The target was a DUF3572 domain-containing protein from Rhodobacterales, and the sequence used may represent just one domain of it. Its binding site was a helical surface with a patch of hydrophobic side chains alongside polar and acidic ones. The binder was a 124-residue nanobody (VHH), numbered here sequentially along the chain. All structures and binding effects were computed, and none was measured.

Target sequence: MKNKEYAEVKALEALNWLSKNPDRLADFLHLNGASISDIFERSKDPEFLVFIIEYCLSSDEIAIECSYALSIKPEELMEILSLLPGGDSYNWT

Starting nanobody: QVQLVESGGGLVQAGGSLRLSCAASERIDDFIALGWFRQAPGKEREFVAAINFVMGTLDYADSVKGRFTISRDNNKNTISLQMNSLKPEDTAVYYCAAESLNRGSLSGERFDHWGQGTQVTVSS

Predicted complex (target, then binder):
């Protein structure tokens, strides 16, 4: 059964994937006006984990790359987002 | 260009301690990771320890776990390696290395910036 803890683990796996893909990481940081030190301080915040998953969902190409790295289907990213605190607002759009 | 400068090397008796420092010319939180490698005469360069600034994780080679501690100074562009319970087999040139966020490297090497190294010699 997928729950909040599952979603948090998957979001951290997505962050780890970004850390191994410098171009994607740079893109994520730019879009969020953030630095690597912001990630380090905020990685324990569920609302920050939402930004990571929202980045992965920002284009079909990124969603495919991220979901492949996480060994999940791209459509599961929406489920992950909905399980994170504050992530359900994305599902209304 | 990114510059990495090691310091704190020297000669120490087995069982002793040393603290190495690495000063970066840029903020350390502009890097994905910073870490330490070492190379003994006639051997390949080997991983010692690293801080991943994205995940906030520390990683250590099995040979140094429990004896070495990597850390960062929040107000400086430095990382440190505290080396305790030193053994003669820890004798090597120790290099600071960085994995940069903005890579133009054709090599694909994870760590793309290197310091000049500092000698650590552990006598028996």

At the outset, all three binder loops reached the target. In CDR1, D29 rested against target S37, and I32 against P22 and L25. In CDR2, V54 met target L15 and S19, while M55 met L15 and N16. From CDR3, L101 lay across target L25, A26, L29 and I36. Each step was made on, and compared with, the parent sequence, meaning the best design up to that point.

## Step 1: S100Y

S100Y was predicted to weaken binding sharply. This CDR3 serine had made no consistent contact with the target, and with tyrosine the complex could not be modelled reliably. No lost side-chain contact accounted for that, although a large ring next to binder L101 may have disturbed the loop. The change was dropped.

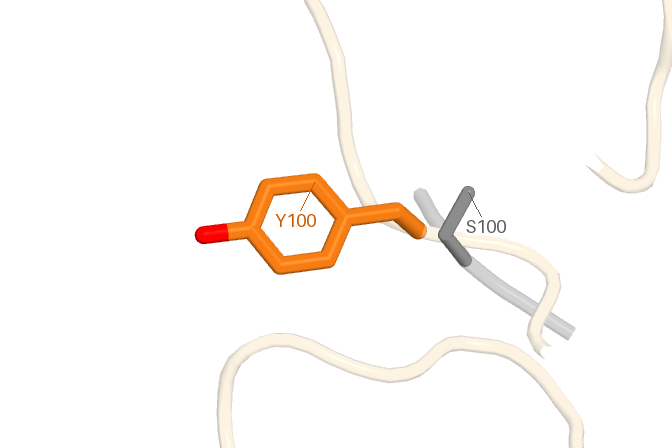
S100Y, with no target residue near enough to draw; close-ups show the old side chain in gray, the new in orange and target residues in blue. Each close-up shows one of several predicted models, with close polar atoms joined by dashes; the text follows the consensus of the predictions, so the two can differ.

## Step 2: R103G

With R103G, predicted binding was essentially unchanged. Neither arginine nor glycine at this CDR3 position engaged the target consistently, so the long, charged side chain seemed to contribute little in this background. The parent sequence kept its arginine.

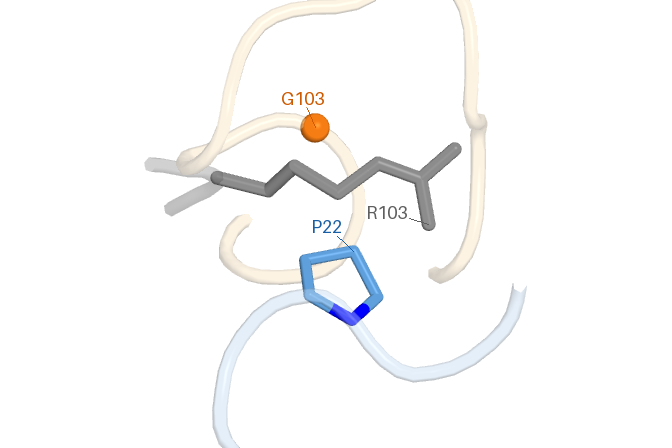
R103G, shown with target P22.

## Step 3: M55H+E99L+L101V

The modelled interface deteriorated badly with M55H+E99L+L101V, and the variant had no dependable binding position. Binder M55 had covered target L15 and N16, E99 had grazed S19, and L101 had spanned the hydrophobic patch. Histidine is more polar and rigid than methionine, leucine removes glutamate's charge, and valine has less reach than leucine. Any of these could have mattered, and none was kept.

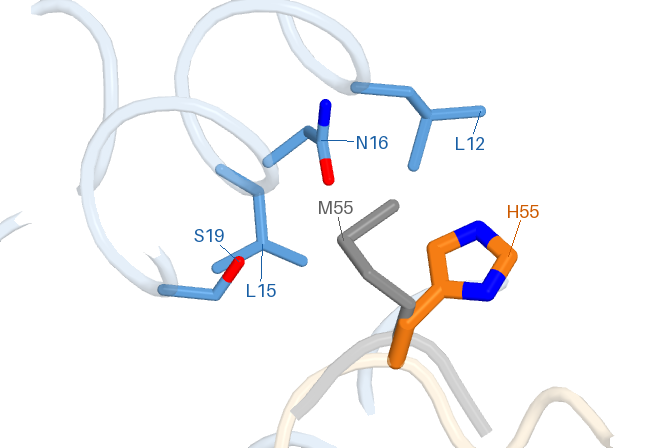
M55H with target L12, L15, N16 and S19, the variant laid onto the earlier design's pose.

## Step 4: I32L

I32L was computed to be strongly unfavorable. The CDR1 isoleucine had sat against target P22 and L25, whereas leucine gave no credible complex. The two are equally large and similarly hydrophobic, but isoleucine branches closer to the backbone. Shape therefore seemed to matter here, either for the fit to the target or for the loop's own conformation. I32 stayed.

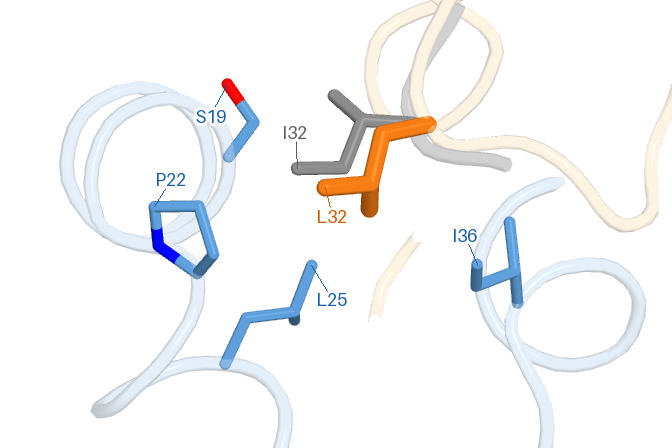
I32L among target S19, P22, L25 and I36.

## Step 5: L34V

Predicted binding improved with L34V. Neither residue maintained contact with the target, so the contacts did not explain the gain. This position at the end of CDR1 usually points into the nanobody core, where a smaller side chain might have let the loops settle differently. The variant became the parent sequence.

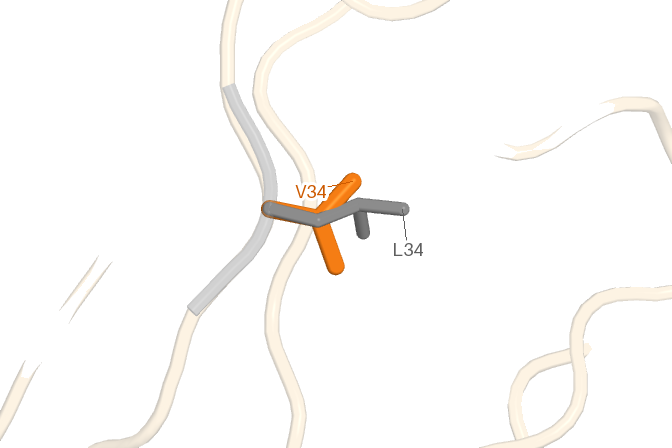
L34V, with no target residue close enough to appear.

## Step 6: F53M+N102R+L106G

F53M+N102R+L106G was predicted to strengthen binding. In CDR2, methionine brushed target I36 and F40, much as phenylalanine had. In CDR3, the new R102 lightly touched target P22 and D23, where asparagine had had no regular partner, and position 106 remained uninvolved.

The clearer differences appeared at unchanged binder residues. N52 gained a hydrogen bond to target S19, M55 extended its contact to L12, and the G104 backbone formed a hydrogen bond to D23. A positive charge near an aspartate and a more flexible CDR3 could both have helped the binder seat itself, but no single change could be credited. All three were carried into the new parent sequence.

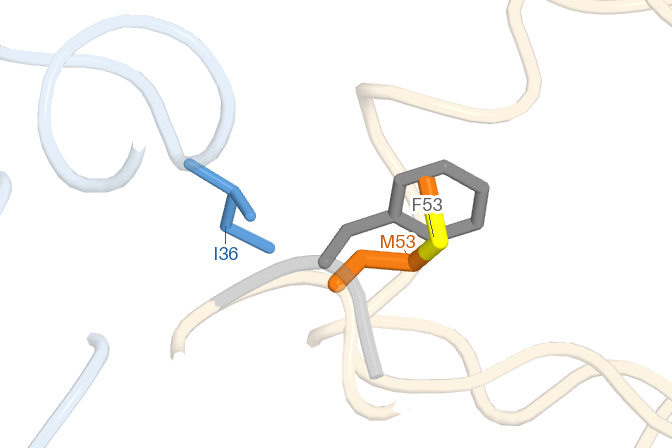
F53M beside target I36.

## Step 7: L58T+S107D+F111Y

L58T+S107D+F111Y left predicted binding about where it was. Position 58 in CDR2 and positions 107 and 111 in CDR3 had no lasting target contact before or after, which probably explained why they tolerated more polar side chains. Binder L101 picked up a contact with target P22, without evident benefit. The parent sequence was retained.

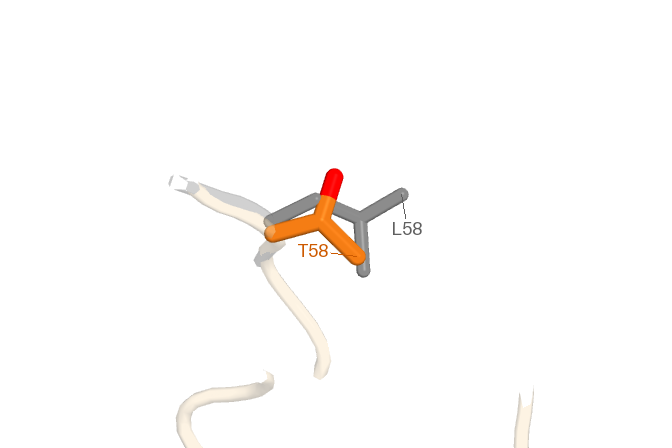
L58T, with no target residue within drawing range.

## Step 8: S107D

On its own, S107D was computed to be neutral. Like serine, aspartate found no stable partner on the target, suggesting that the added negative charge lay too far from the site to matter. It was not adopted.

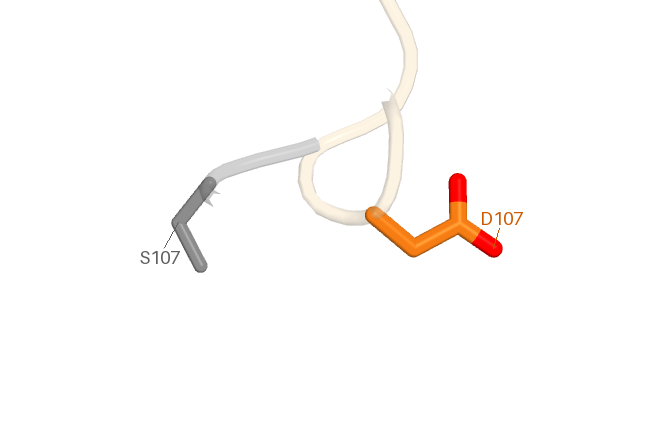
S107D, with the old binder laid onto the new pose and no target residue near enough to show.

## Step 9: L58T+S107D+G108R

Predicted binding was again about the same with L58T+S107D+G108R. None of these positions engaged the target in either form. Even replacing a CDR3 glycine with arginine produced no new pairing, so a positive charge apparently needed suitable placement to make use of the target's acidic residues. The parent sequence stood.

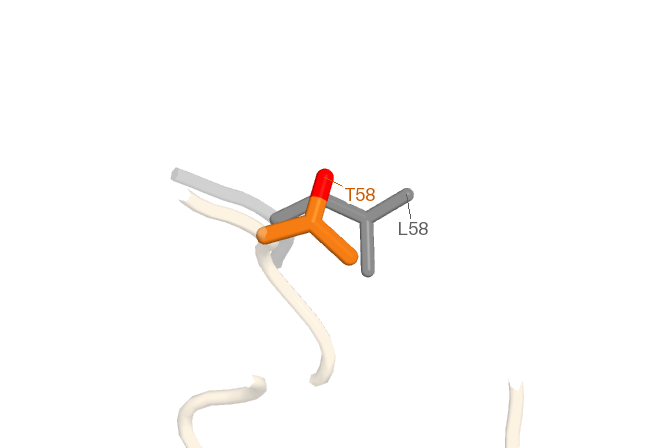
L58T, with no target residue close enough to be included.

## Step 10: R103N

R103N reduced predicted binding. In the current parent sequence, binder R103 formed a salt bridge with target D27, and the shorter, neutral asparagine lost it without finding another partner. A new contact between binder L101 and target L29 did not compensate.

The contrast with step 2 was instructive. Removing the arginine had cost nothing when it had no partner, so its value appeared to depend on a loop arrangement that brought it to D27. R103 was kept.

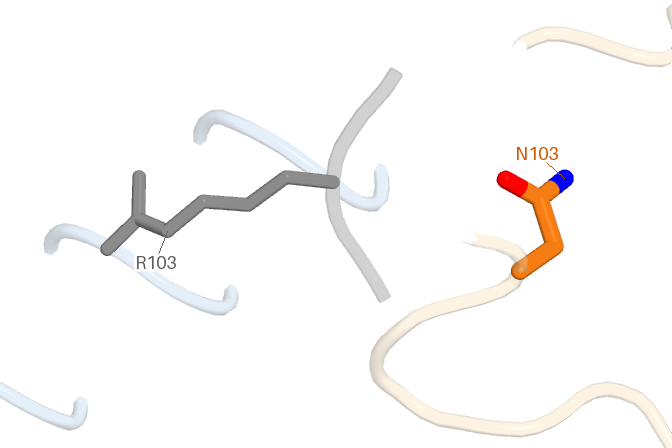
R103N, with the old binder laid onto the new pose and no target residue near enough to draw.

## Step 11: D29E

D29E made no appreciable difference to predicted binding. Binder D29 had leaned on target S37 and shared a backbone-to-backbone hydrogen bond with it. Glutamate, with the same charge and one more methylene, preserved the contact but not the hydrogen bond. That bond was therefore probably dispensable, though the parent sequence retained D29.

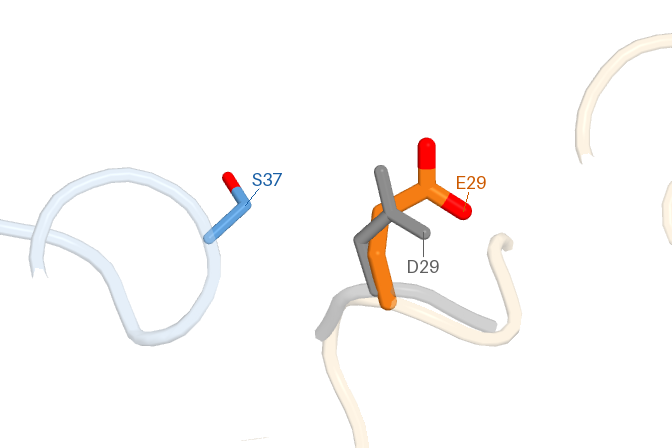
D29E next to target S37.

## Step 12: N52D

The modelled interface deteriorated with N52D. The CDR2 asparagine had hydrogen-bonded to target S19, while aspartate only skimmed N16 and S19. The two side chains are nearly the same size, but aspartate lacks the amide's hydrogen bond donor and carries a charge that is costly to shield from water. Either difference could explain the result. Binder L101 gained contact with target P22, yet the change was rejected.

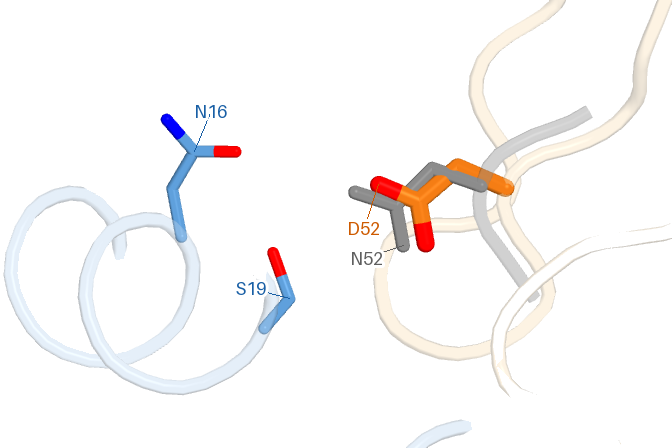
N52D with target N16 and S19.

## Step 13: R27N+V54W+R103N

R27N+V54W+R103N was computed to be highly unfavorable, and no trustworthy complex emerged. Binder R27, in CDR1, had only grazed target S37, whereas V54 had nestled against L15 and S19 and R103 had paired with D27. R103N alone had caused a smaller predicted loss, which suggested further damage from the other changes. Crowding by tryptophan in a space occupied by valine was plausible, but it was not tested separately. The set was discarded.

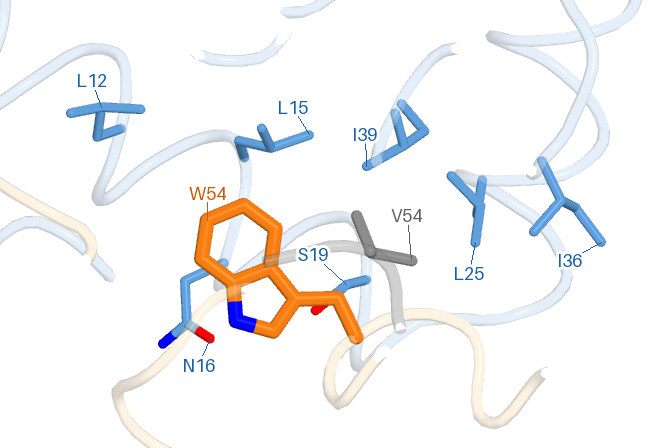
V54W surrounded by target L12, L15, N16, S19, L25, I36 and I39.

## Step 14: M55F+E99Y+R102N

Predicted binding fell steeply with M55F+E99Y+R102N, leaving the binder's placement uncertain. Binder M55 had lain along target L12, L15 and N16, while E99 had been marginally in touch with P22, and R102 with P22 and D23. As in step 3, a rigid ring replaced the flexible methionine, and perhaps could not follow the helix surface. Both variants also altered E99, however, so the cause remained open. None of the changes was carried forward.

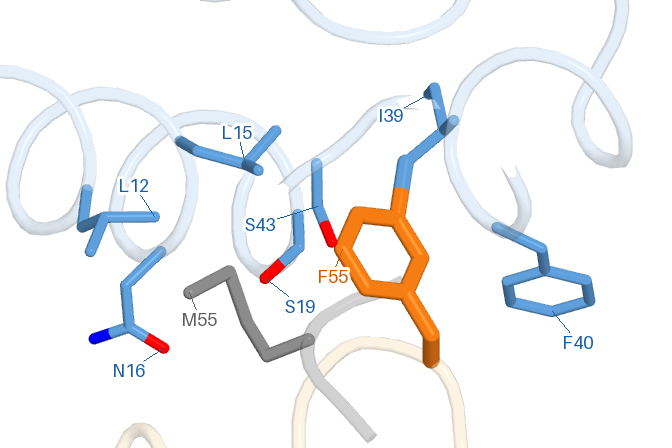
M55F with target L12, L15, N16, S19, I39, F40 and S43.

## Step 15: S100G+R102N+G106L

S100G+R102N+G106L was predicted to weaken binding. Positions 100 and 106 stayed out of regular contact, and asparagine at 102 lost the arginine's light touch on target P22 and D23. Elsewhere, binder M55 lost target L12 and the salt bridge from R103 to D27 disappeared, although L101 gained L29.

Two of these changes reversed parts of step 6, which supported the idea that R102, G106 or both helped position the binder. S100G could also have contributed, so that remained an inference. The parent sequence was kept.

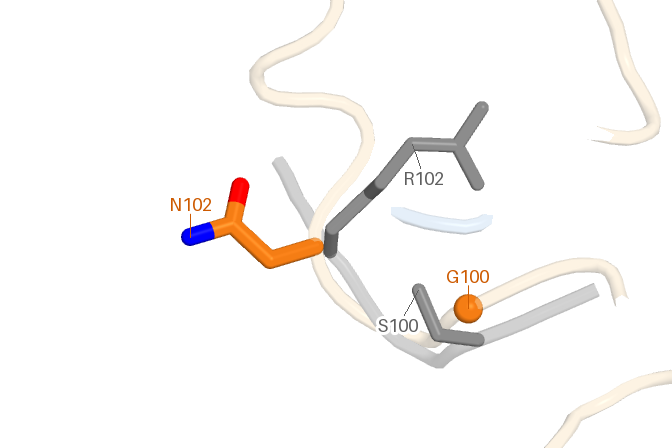
R102N and S100G, with no target residue close enough to be drawn.

## Step 16: N52G

N52G greatly reduced predicted binding. Glycine removed the side chain that had hydrogen-bonded to target S19, and the complex could no longer be modelled with confidence. Together with N52D, this suggested that the neutral amide mattered, with glycine perhaps also loosening CDR2. The change was dropped.

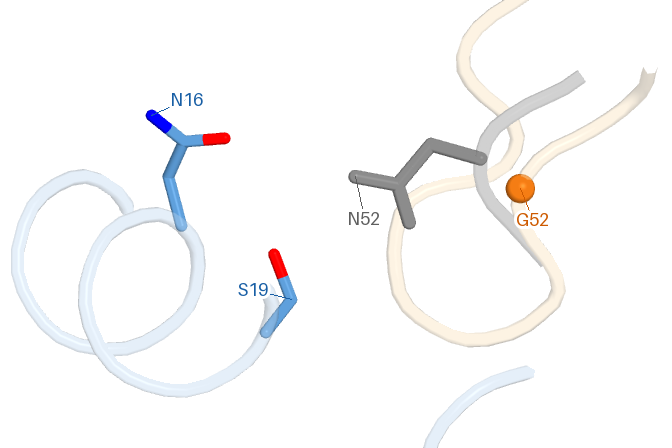
N52G near target N16 and S19.

## The overall best design

The best design came from step 6 and carried L34V+F53M+N102R+L106G. Its predicted binding was much better than that of the starting nanobody, although confidence in the modelled interface was only moderate.

Final nanobody: QVQLVESGGGLVQAGGSLRLSCAASERIDDFIAVGWFRQAPGKEREFVAAINMVMGTLDYADSVKGRFTISRDNNKNTISLQMNSLKPEDTAVYYCAAESLRRGSGSGERFDHWGQGTQVTVSS

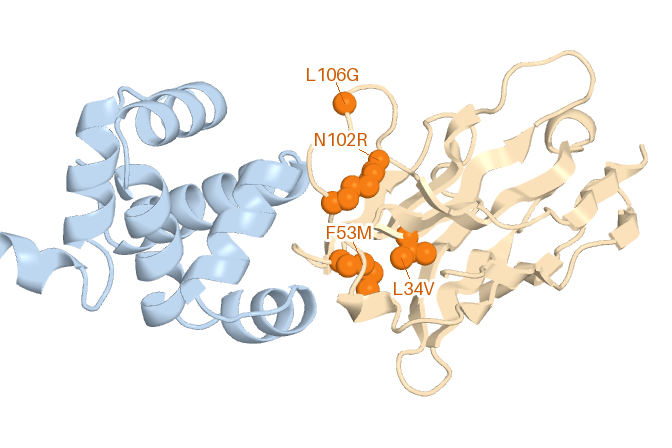
The whole final complex, with the target in pale blue, the binder in pale orange and side chains that differ from the start as orange spheres.

The predictions favored a binder that covered the target's hydrophobic surface with closely fitting aliphatic side chains: I32 against target P22 and L25, V54 against L15 and S19, M55 along L12, L15 and N16, and L101 over L25, A26 and I36. Only I32 was tested alone, and even leucine was a poor substitute there.

Around that patch, they favored a neutral amide at binder position 52 for target S19, an arginine at 103 placed to reach D27, and the G104 backbone hydrogen-bonded to D23. Valine at 34 and the combination of M53, R102 and G106 were also preferred, apparently through largely indirect effects. Binder position 29, against target S37, accepted either acidic residue, and positions 58, 107, 108 and 111 tolerated the changes tried.

The predictions argued against tyrosine at 100, aspartate or glycine at 52, and removing R103 once it had an acidic partner. Ring-bearing side chains at 54 or 55, valine at 101 and replacements for E99 also warranted caution, although these appeared only in unfavorable combinations.